# Shaping a minibinder for a putative ester cyclase

A binder for this site had to deal with two kinds of chemistry at once: a pocket lined with aromatic and aliphatic side chains, and a helical surface where greasy patches lay among charged groups. Burying nonpolar surface is generally favorable, but covering a charge without supplying a partner carries a cost. The target was a predicted ester cyclase from Propionibacteriales, possibly a single domain of that protein.

Target sequence: MSSLIERALALWGRPSPPDVALEAFRAVYADPVLVNGAPTALVVLVERAQMMQAAFEGLRHTVHEQVEAPGRLAFAFRLSGRLVGPLATPLGELAPTGEQVEVAGMDIFVVEEGRVTAVWALADHLTLLMDVGAVTPLPPSSSPAGAGPGRPAAPSVPHRGP

The starting minibinder had 76 residues, with two helices and loops at both ends.

Starting sequence: KKLRIFSKEERKKKRKKQMKRVAKIFVPYFKDRFKKRKDKNGNGGINEEEILKKVEKYMEKYFDSSDSDDDFYLFA

A model of the two together, with the target as the first chain:
């Protein structure tokens, strides 16, 4: 695993006093850093790391795949831990459930002069929210009682490979 | 309910609260830097409220250029 990926994940996974964390972030990231196209101050990333560290007990990142190219690092990972604090998601704030969870994510780092200048990050919040019972897919339409429905729409069969 | 969905107004309020929380976290860091500069002049006269305003103004520049709430759900 790239030492830059290891150092970045350590910042997100290990609590530090805010001033120590900020200096450690500055050694890994530009200030500001582009996050999904938006310039973001590193003090904001430090606070988000603290919120994530508080949301999970036993927080751990596991890198499954990485790709390296000039000026780019891409990696696929899973975050695991027990959800013991509130967690922001794209659909809203998730209350702690006390459950052990796992969230898949993928990042692309844009690297200049040994620092991350941009991050493209996506995580599978939908699976997280379904796993903890916070959301449920709508059920398929049932036929009206006593009427013969037309045939149901053919489902598409999604392939979800490991 | 396990998931609290926020209106646009609630998201703005939550973001403002987040900015104040971040500023408070870093007050000691900025006080220490400012004190070191002021100790040559024998006075560390900036108060916590002034530091909070400076940090919030800096952060507004980088929150206002953000297009969405995407910043709330990074994992790495």
């Amino acid at each position: 695993m790239s030492s830059l990926i290891e150092r970045a994940l350590a910042l997100w996974g290990r609590p530090s006093p805010p001033d120590v964390a900020l200096e450690a972030f500055r050694a890994v990231y530009a200030d500001p850093v582009l996050v999904n196209g938006a310039p973001t101050a590193l003090v904001v990333l430090v606070e988000r790391a603290q919120m994530m560290q508080a949301a999970f007990e036993g927080l751990r990142h596991t890198v499954h795949e990485q790709v390296e190219a000039p000026g780019r690092l891409a990696f696929a990972f899973r975050l695991s831990g027990r959800l013991v604090g509130p967690l922001a998601t794209p659909l809203g704030e998730l209350a702690p459930t006390g459950e052990q969870v796992e969230v898949a994510g993928m990042d692309i780092f844009v690297v200049e002069e040994g620092r991350v200048t941009a991050v493209w990050a996506l995580a599978d919040h939908l699976t997280l929210l379904m796993d903890v019972g916070a959301v449920t897919p709508l059920p398929p339409s049932s036929s009206p009682a006593g009427a013969g429905p037309g045939r149901p729409a053919a489902p598409s069969v999604p392939h979800r490979g490991p | 309910k396990k998931l609290r969905i926020f209106s646009k107004e609630e998201r703005k309020k939550k973001r403002k609260k987040q900015m104040k929380r971040v500023a408070k976290i870093f007050v000691p860091y900025f006080k220490d830097r400012f004190k070191k500069r002021k100790d040559k002049n024998g006075n560390g006269g900036i108060n916590e409220e002034e530091i909070l305003k400076k940090v919030e103004k800096y952060m507004e520049k980088y929150f206002d250029s953000s297009d969405s709430d995407d910043d709330f759900y990074l994992f790495a």

However plausible they look, all the structures and binding effects here were computed, and none was measured. Each candidate was built from, and compared with, the best design so far, called the parent. Mutations always refer to the binder.

1. F72D+A76I left predicted affinity about level. Both positions lay in the binder's C-terminal loop. F72 had only grazed the target's R48 and A88, whereas aspartate formed a salt bridge with R48. A76 had touched the target's F75 and F77, and the larger isoleucine also reached A8, L9 and W12. These sensible-looking contacts brought no clear net gain, so the starting design remained the parent.

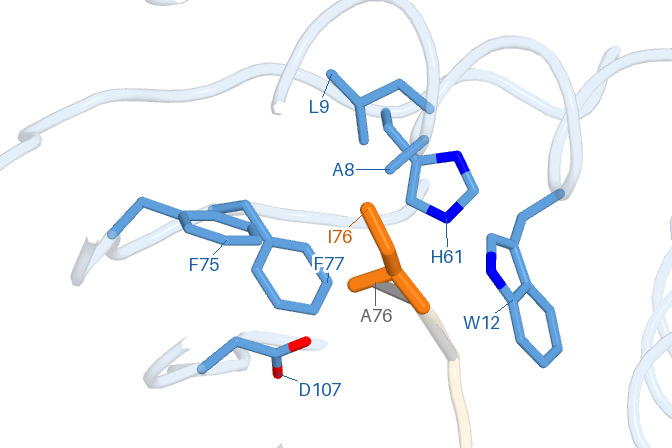
A76I among target residues A8, L9, W12, F75 and F77, with the old side chain gray, the new one orange and the target's residues blue. Here and below, any dashes link polar atoms that lie close in one sampled model; a bond that most other predictions lack is treated as absent in the text.

2. Q18K+F72D gave a better predicted binder. In the first helix, Q18 had hydrogen-bonded to the target's E47, and lysine turned that into a salt bridge. D72 made a backbone hydrogen bond with the target's R48, as did nearby binder residue L74, although the salt bridge from binder K14 to target E93 disappeared. Both new charges complemented their surroundings, which may have helped, but neither was tested alone. The pair was carried forward.

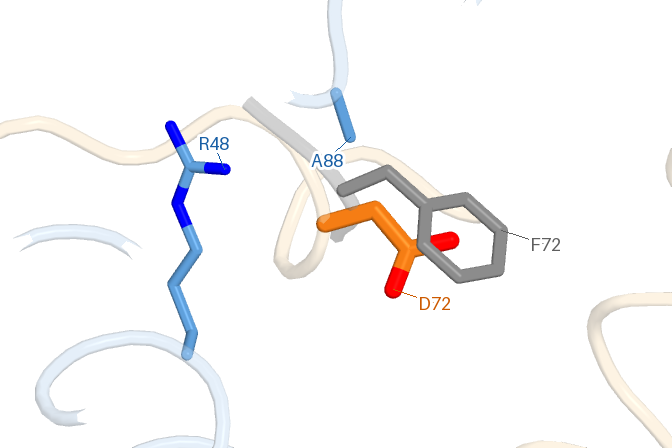
F72D beside the target's R48 and A88.

3. With P28A+A76I, the modelled interface improved. P28 had no lasting target contact, and alanine merely brushed the target's P18 and D19, though removing a proline may have steadied the first helix. At the tail's tip, A76 had touched only the target's F77 in this parent, while isoleucine packed against A8, L9, W12, H61, F75 and F77. Fuller pocket filling was another possible cause, but A76I had also been part of the neutral first candidate, so the credit stayed with the pair. This became the parent.

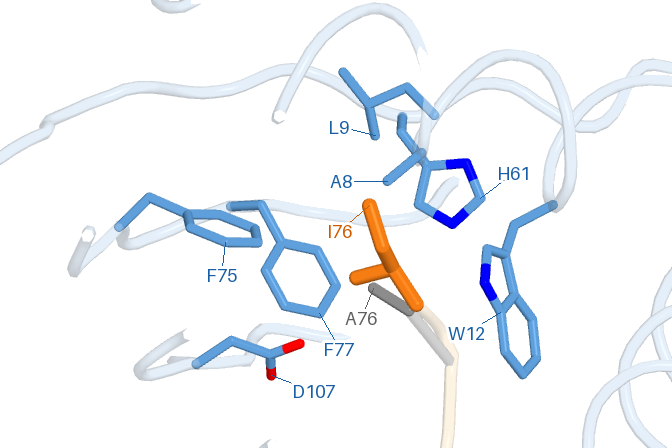
A76I surrounded by the target's A8, L9, W12, H61, F75 and F77.

4. F26E+F75A was predicted to be severely damaging. Binder F26, in the first helix, had rested on the target's L22 and V43. Glutamate kept V43 and gained a salt bridge with target R26. In the tail, binder F75 had nestled among the target's M52, F77, L79, L87, V103, A123 and H125, with a backbone hydrogen bond to H61. Alanine touched only A121. Emptying that pocket was the likeliest cause, though a charge beside a nonpolar patch may have contributed. Both mutations were dropped.

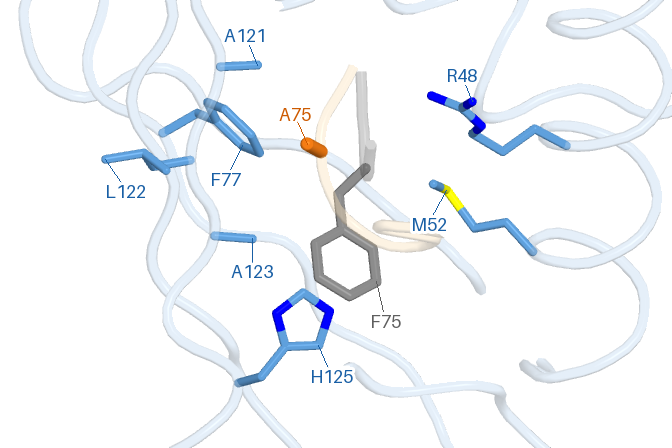
F75A with the target's M52, F77, A121, A123 and H125.

5. K18Y+R21K made predicted affinity fall steeply. In the parent, these first-helix residues both lay against the target's E47, and R21 also touched M51. The candidate could not be placed reliably on the target, so there were no new contacts to interpret. Losing a positive charge and arginine's long reach near E47 could have mattered, but the blame could not be divided. The parent stood.

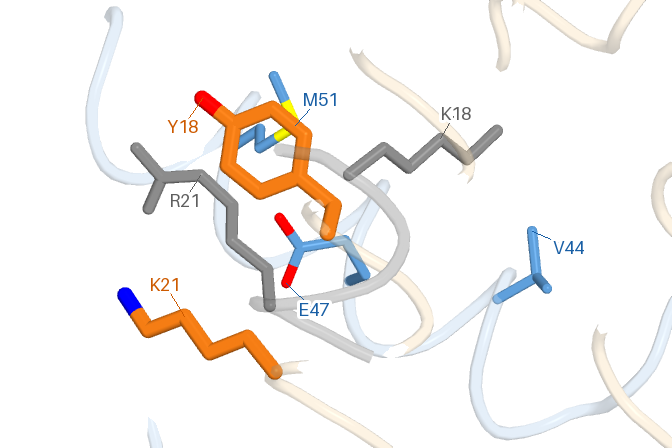
K18Y+R21K near the target's V44, E47 and M51.

6. A28Q+I76L yielded a far poorer predicted binder. Glutamine in the first helix skimmed the target's D19, much as alanine had skimmed P18 and D19. Leucine at the tail's tip met the same pocket residues as isoleucine, including the target's W12, F75 and F77. The contacts did not explain the loss. Side-chain branching might matter in a tight pocket, but A28Q could not be ruled out, and neither mutation was kept.

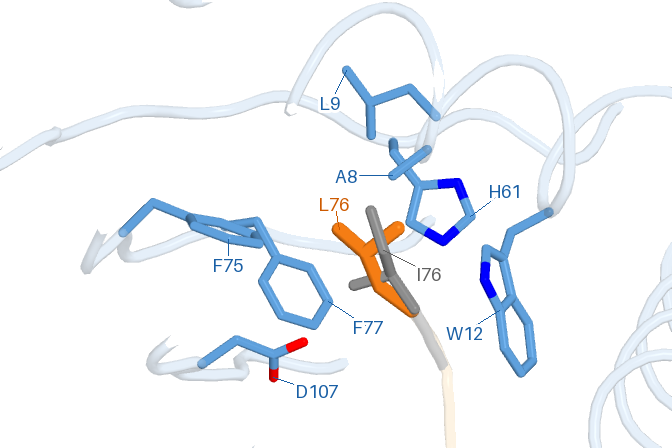
I76L among the target's A8, L9, W12, H61, F75 and F77.

7. With I25Q+Y73T, the modelled interface deteriorated. I25, in the first helix, had packed against the target's V43, V46, E47 and Q50. Glutamine instead touched P18 and hydrogen-bonded to Q50. In the tail, Y73 had covered the target's A88, T89 and P90, while threonine made only glancing contact with R48, P90 and H125. Binder K18 and R21 also lost their packing on target E47. Reduced nonpolar coverage at either mutated position could account for the result, and the parent was retained.

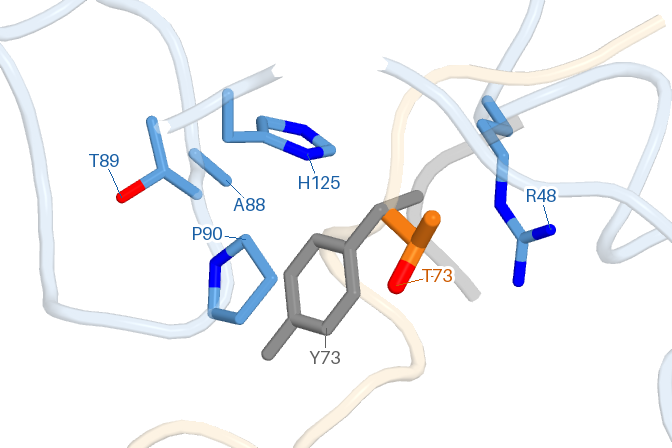
Y73T near the target's R48, A88, T89, P90 and H125.

8. F26L was predicted to be advantageous. The first-helix phenylalanine had touched the target's L22 and V43, and leucine kept only V43. One turn along, however, binder Y29 gained packing against target E23 and R26, and Y58 in the second helix gained a hydrogen bond to target D31. A smaller but still nonpolar residue perhaps let both helices settle more comfortably. Here the gain belonged to a single mutation, and the candidate became the parent.

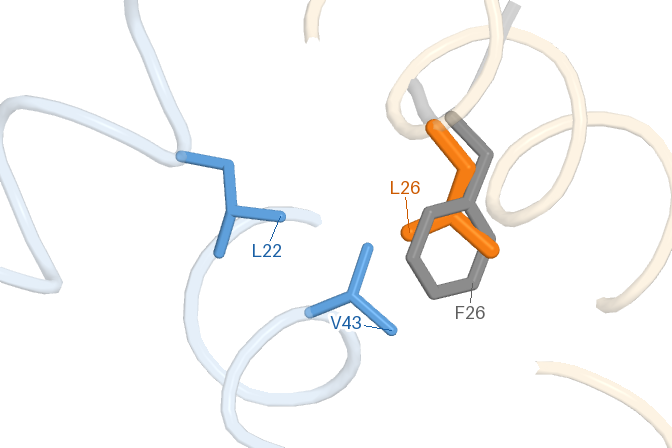
F26L beside the target's L22 and V43.

9. R4K+D32K made little difference to predicted affinity. Position 4, in the N-terminal loop, kept its backbone-to-backbone hydrogen bond with the target's E93. D32, in the first helix, had sat near the like-charged D19 and E23 of the target. Lysine removed that apparent repulsion, but leaned on V20 and formed no salt bridge. Water may already have screened the acids from one another. The parent was unchanged.

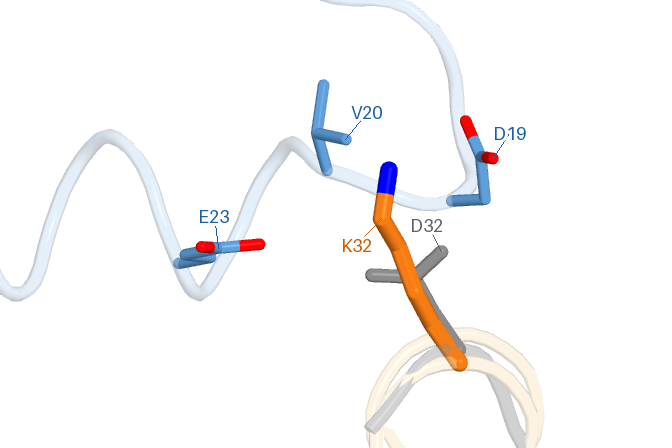
D32K near the target's D19, V20 and E23.

10. K36R was predicted to be tolerated, with no clear gain. Lysine and arginine at this first-helix position both made a salt bridge with the target's E23. Either cation seemed adequate, and the parent kept its lysine.

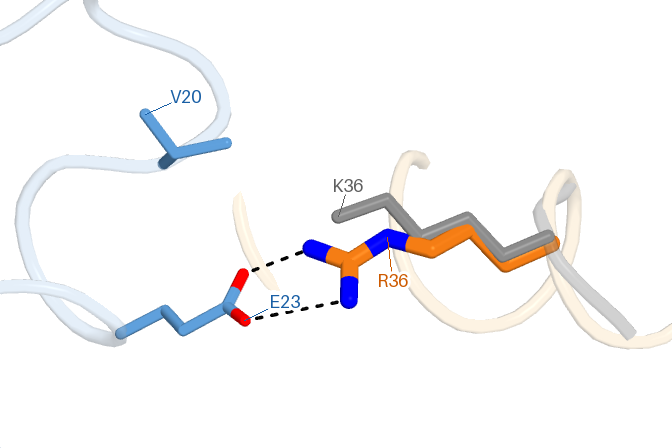
K36R with the target's V20 and E23.

11. D32K+R33Q was about as good a predicted binder as the parent. K32 again traded the company of the target's acidic D19 and E23 for contact with V20. Its first-helix neighbor R33 had no consistent partner, and glutamine scarcely reached target E23. Neither created a strong new interaction, and the pair was set aside.

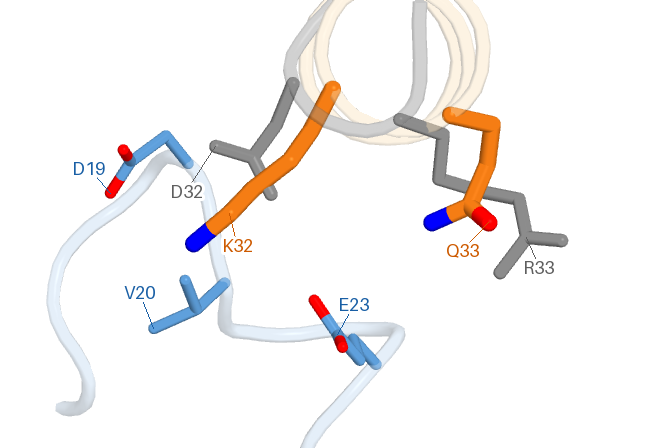
D32K+R33Q opposite the target's D19, V20 and E23.

12. For R33Q+K36R, predicted affinity held roughly steady. R36 preserved the salt bridge that lysine had made with the target's E23, while Q33 added only a faint touch on the same glutamate. This stretch of the first helix worked much as before, so the parent stayed.

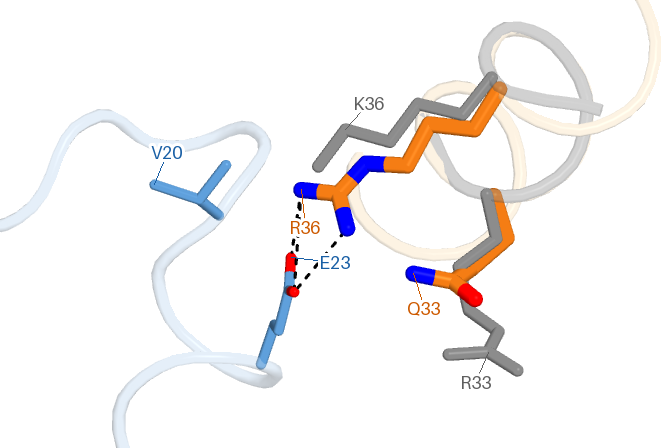
R33Q+K36R near the target's V20 and E23.

13. R4K alone was predicted to be harmless but no advance. The N-terminal loop's hydrogen bond to the target's E93 ran between backbones, which probably explained why either basic side chain served. The mutation was not adopted.

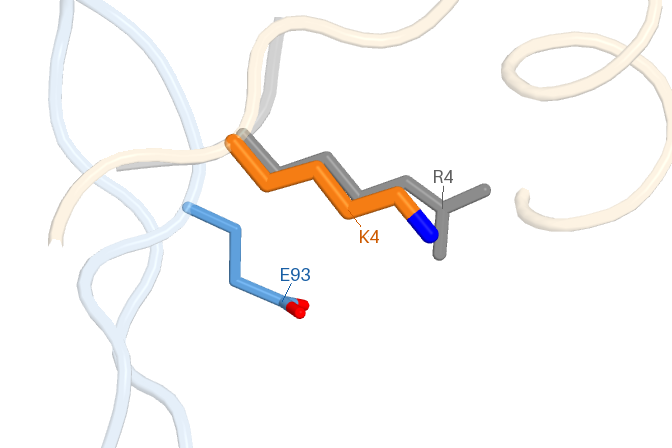
R4K beside the target's E93.

14. R33Q by itself left the modelled interface neither better nor worse. Arginine had no persistent target contact, and glutamine just grazed the target's E23. In line with the paired tests, the charge at this first-helix position appeared dispensable. The parent carried on unaltered.

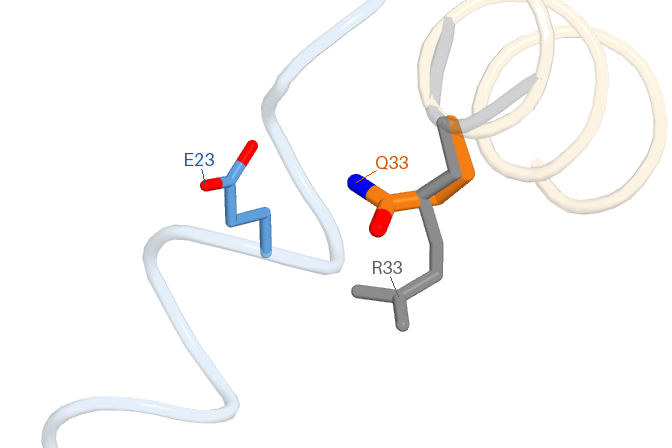
R33Q near the target's E23.

15. K57E+D67S was neutral for predicted binding. Position 57 lay in the second helix and position 67 in the following loop, and neither engaged the target steadily before or after. That probably explained why reversing one charge and removing another mattered so little. Neither mutation was carried forward.

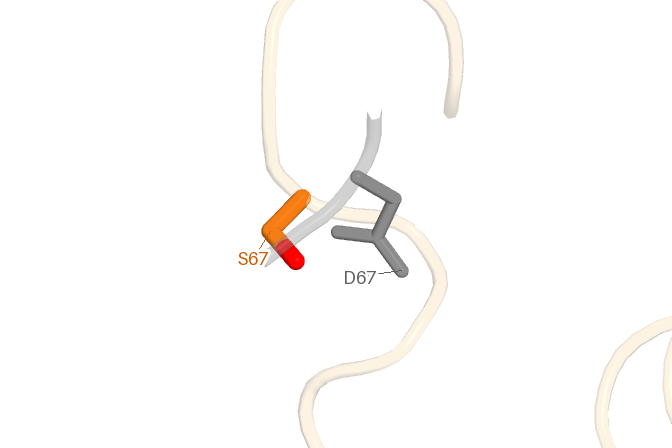
D67S, with no target residue close enough to be drawn.

16. With Y73M, predicted affinity stayed close to the parent's. The tail's tyrosine had packed on the target's A88, T89 and P90 and made a backbone hydrogen bond with R48. Methionine gave up that bond, kept P90 and reached L122 and H125, while binder D72 picked up target A88. One set of contacts apparently compensated for the other, and tyrosine was retained.

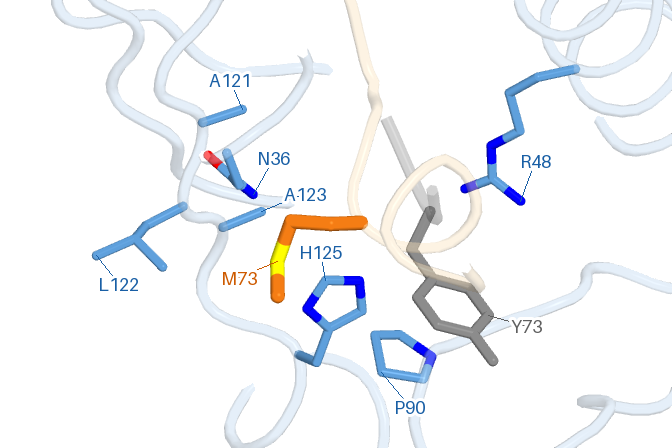
Y73M among the target's R48, P90, L122 and H125.

The best design overall was candidate 8, carrying Q18K+F26L+P28A+F72D+A76I. It was a far better predicted binder than the start, and its interface was modelled with confidence.

Final sequence: KKLRIFSKEERKKKRKKKMKRVAKILVAYFKDRFKKRKDKNGNGGINEEEILKKVEKYMEKYFDSSDSDDDDYLFI

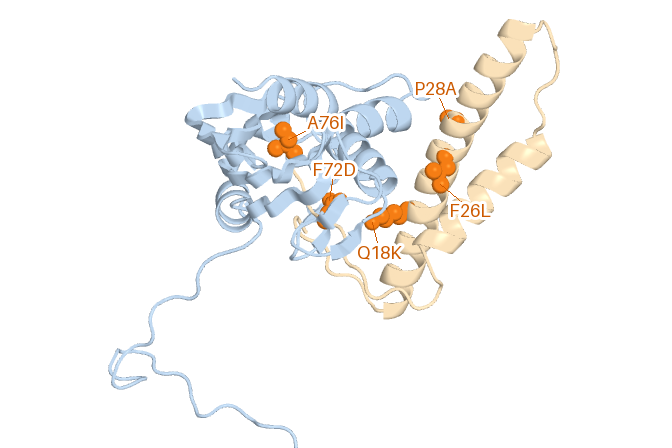
The final complex, with the target pale blue, the binder pale orange and side chains that differ from the start as orange spheres.

For this target, the predictions favored a hydrophobic tail seated in the pocket: binder L74 against target W12, V35 and L45, a large aromatic at 75, and isoleucine at 76. Position 73 accepted tyrosine or methionine, and aspartate at 72 lay beside target R48. Along the first helix, the favored design placed K18 and R21 by target E47 and nonpolar V22, I25 and L26 over target V43, with leucine preferred to phenylalanine at 26. Alanine served at 28, and either lysine or arginine at 36. Binder Y29, Y58, Y62 and F63 added aromatic packing, and the N-terminal loop paired its backbone with target E93 and A95, although the importance of these contacts went untested.

The predictions argued against stripping the ring from binder position 75 while charging 26, disturbing the basic pair at 18 and 21, making 25 polar while shrinking 73, and combining A28Q with I76L. Each warning came from a double mutation, so it applies most firmly to the pair. The changes tried at 4, 32, 33, 36, 57 and 67 offered little predicted benefit.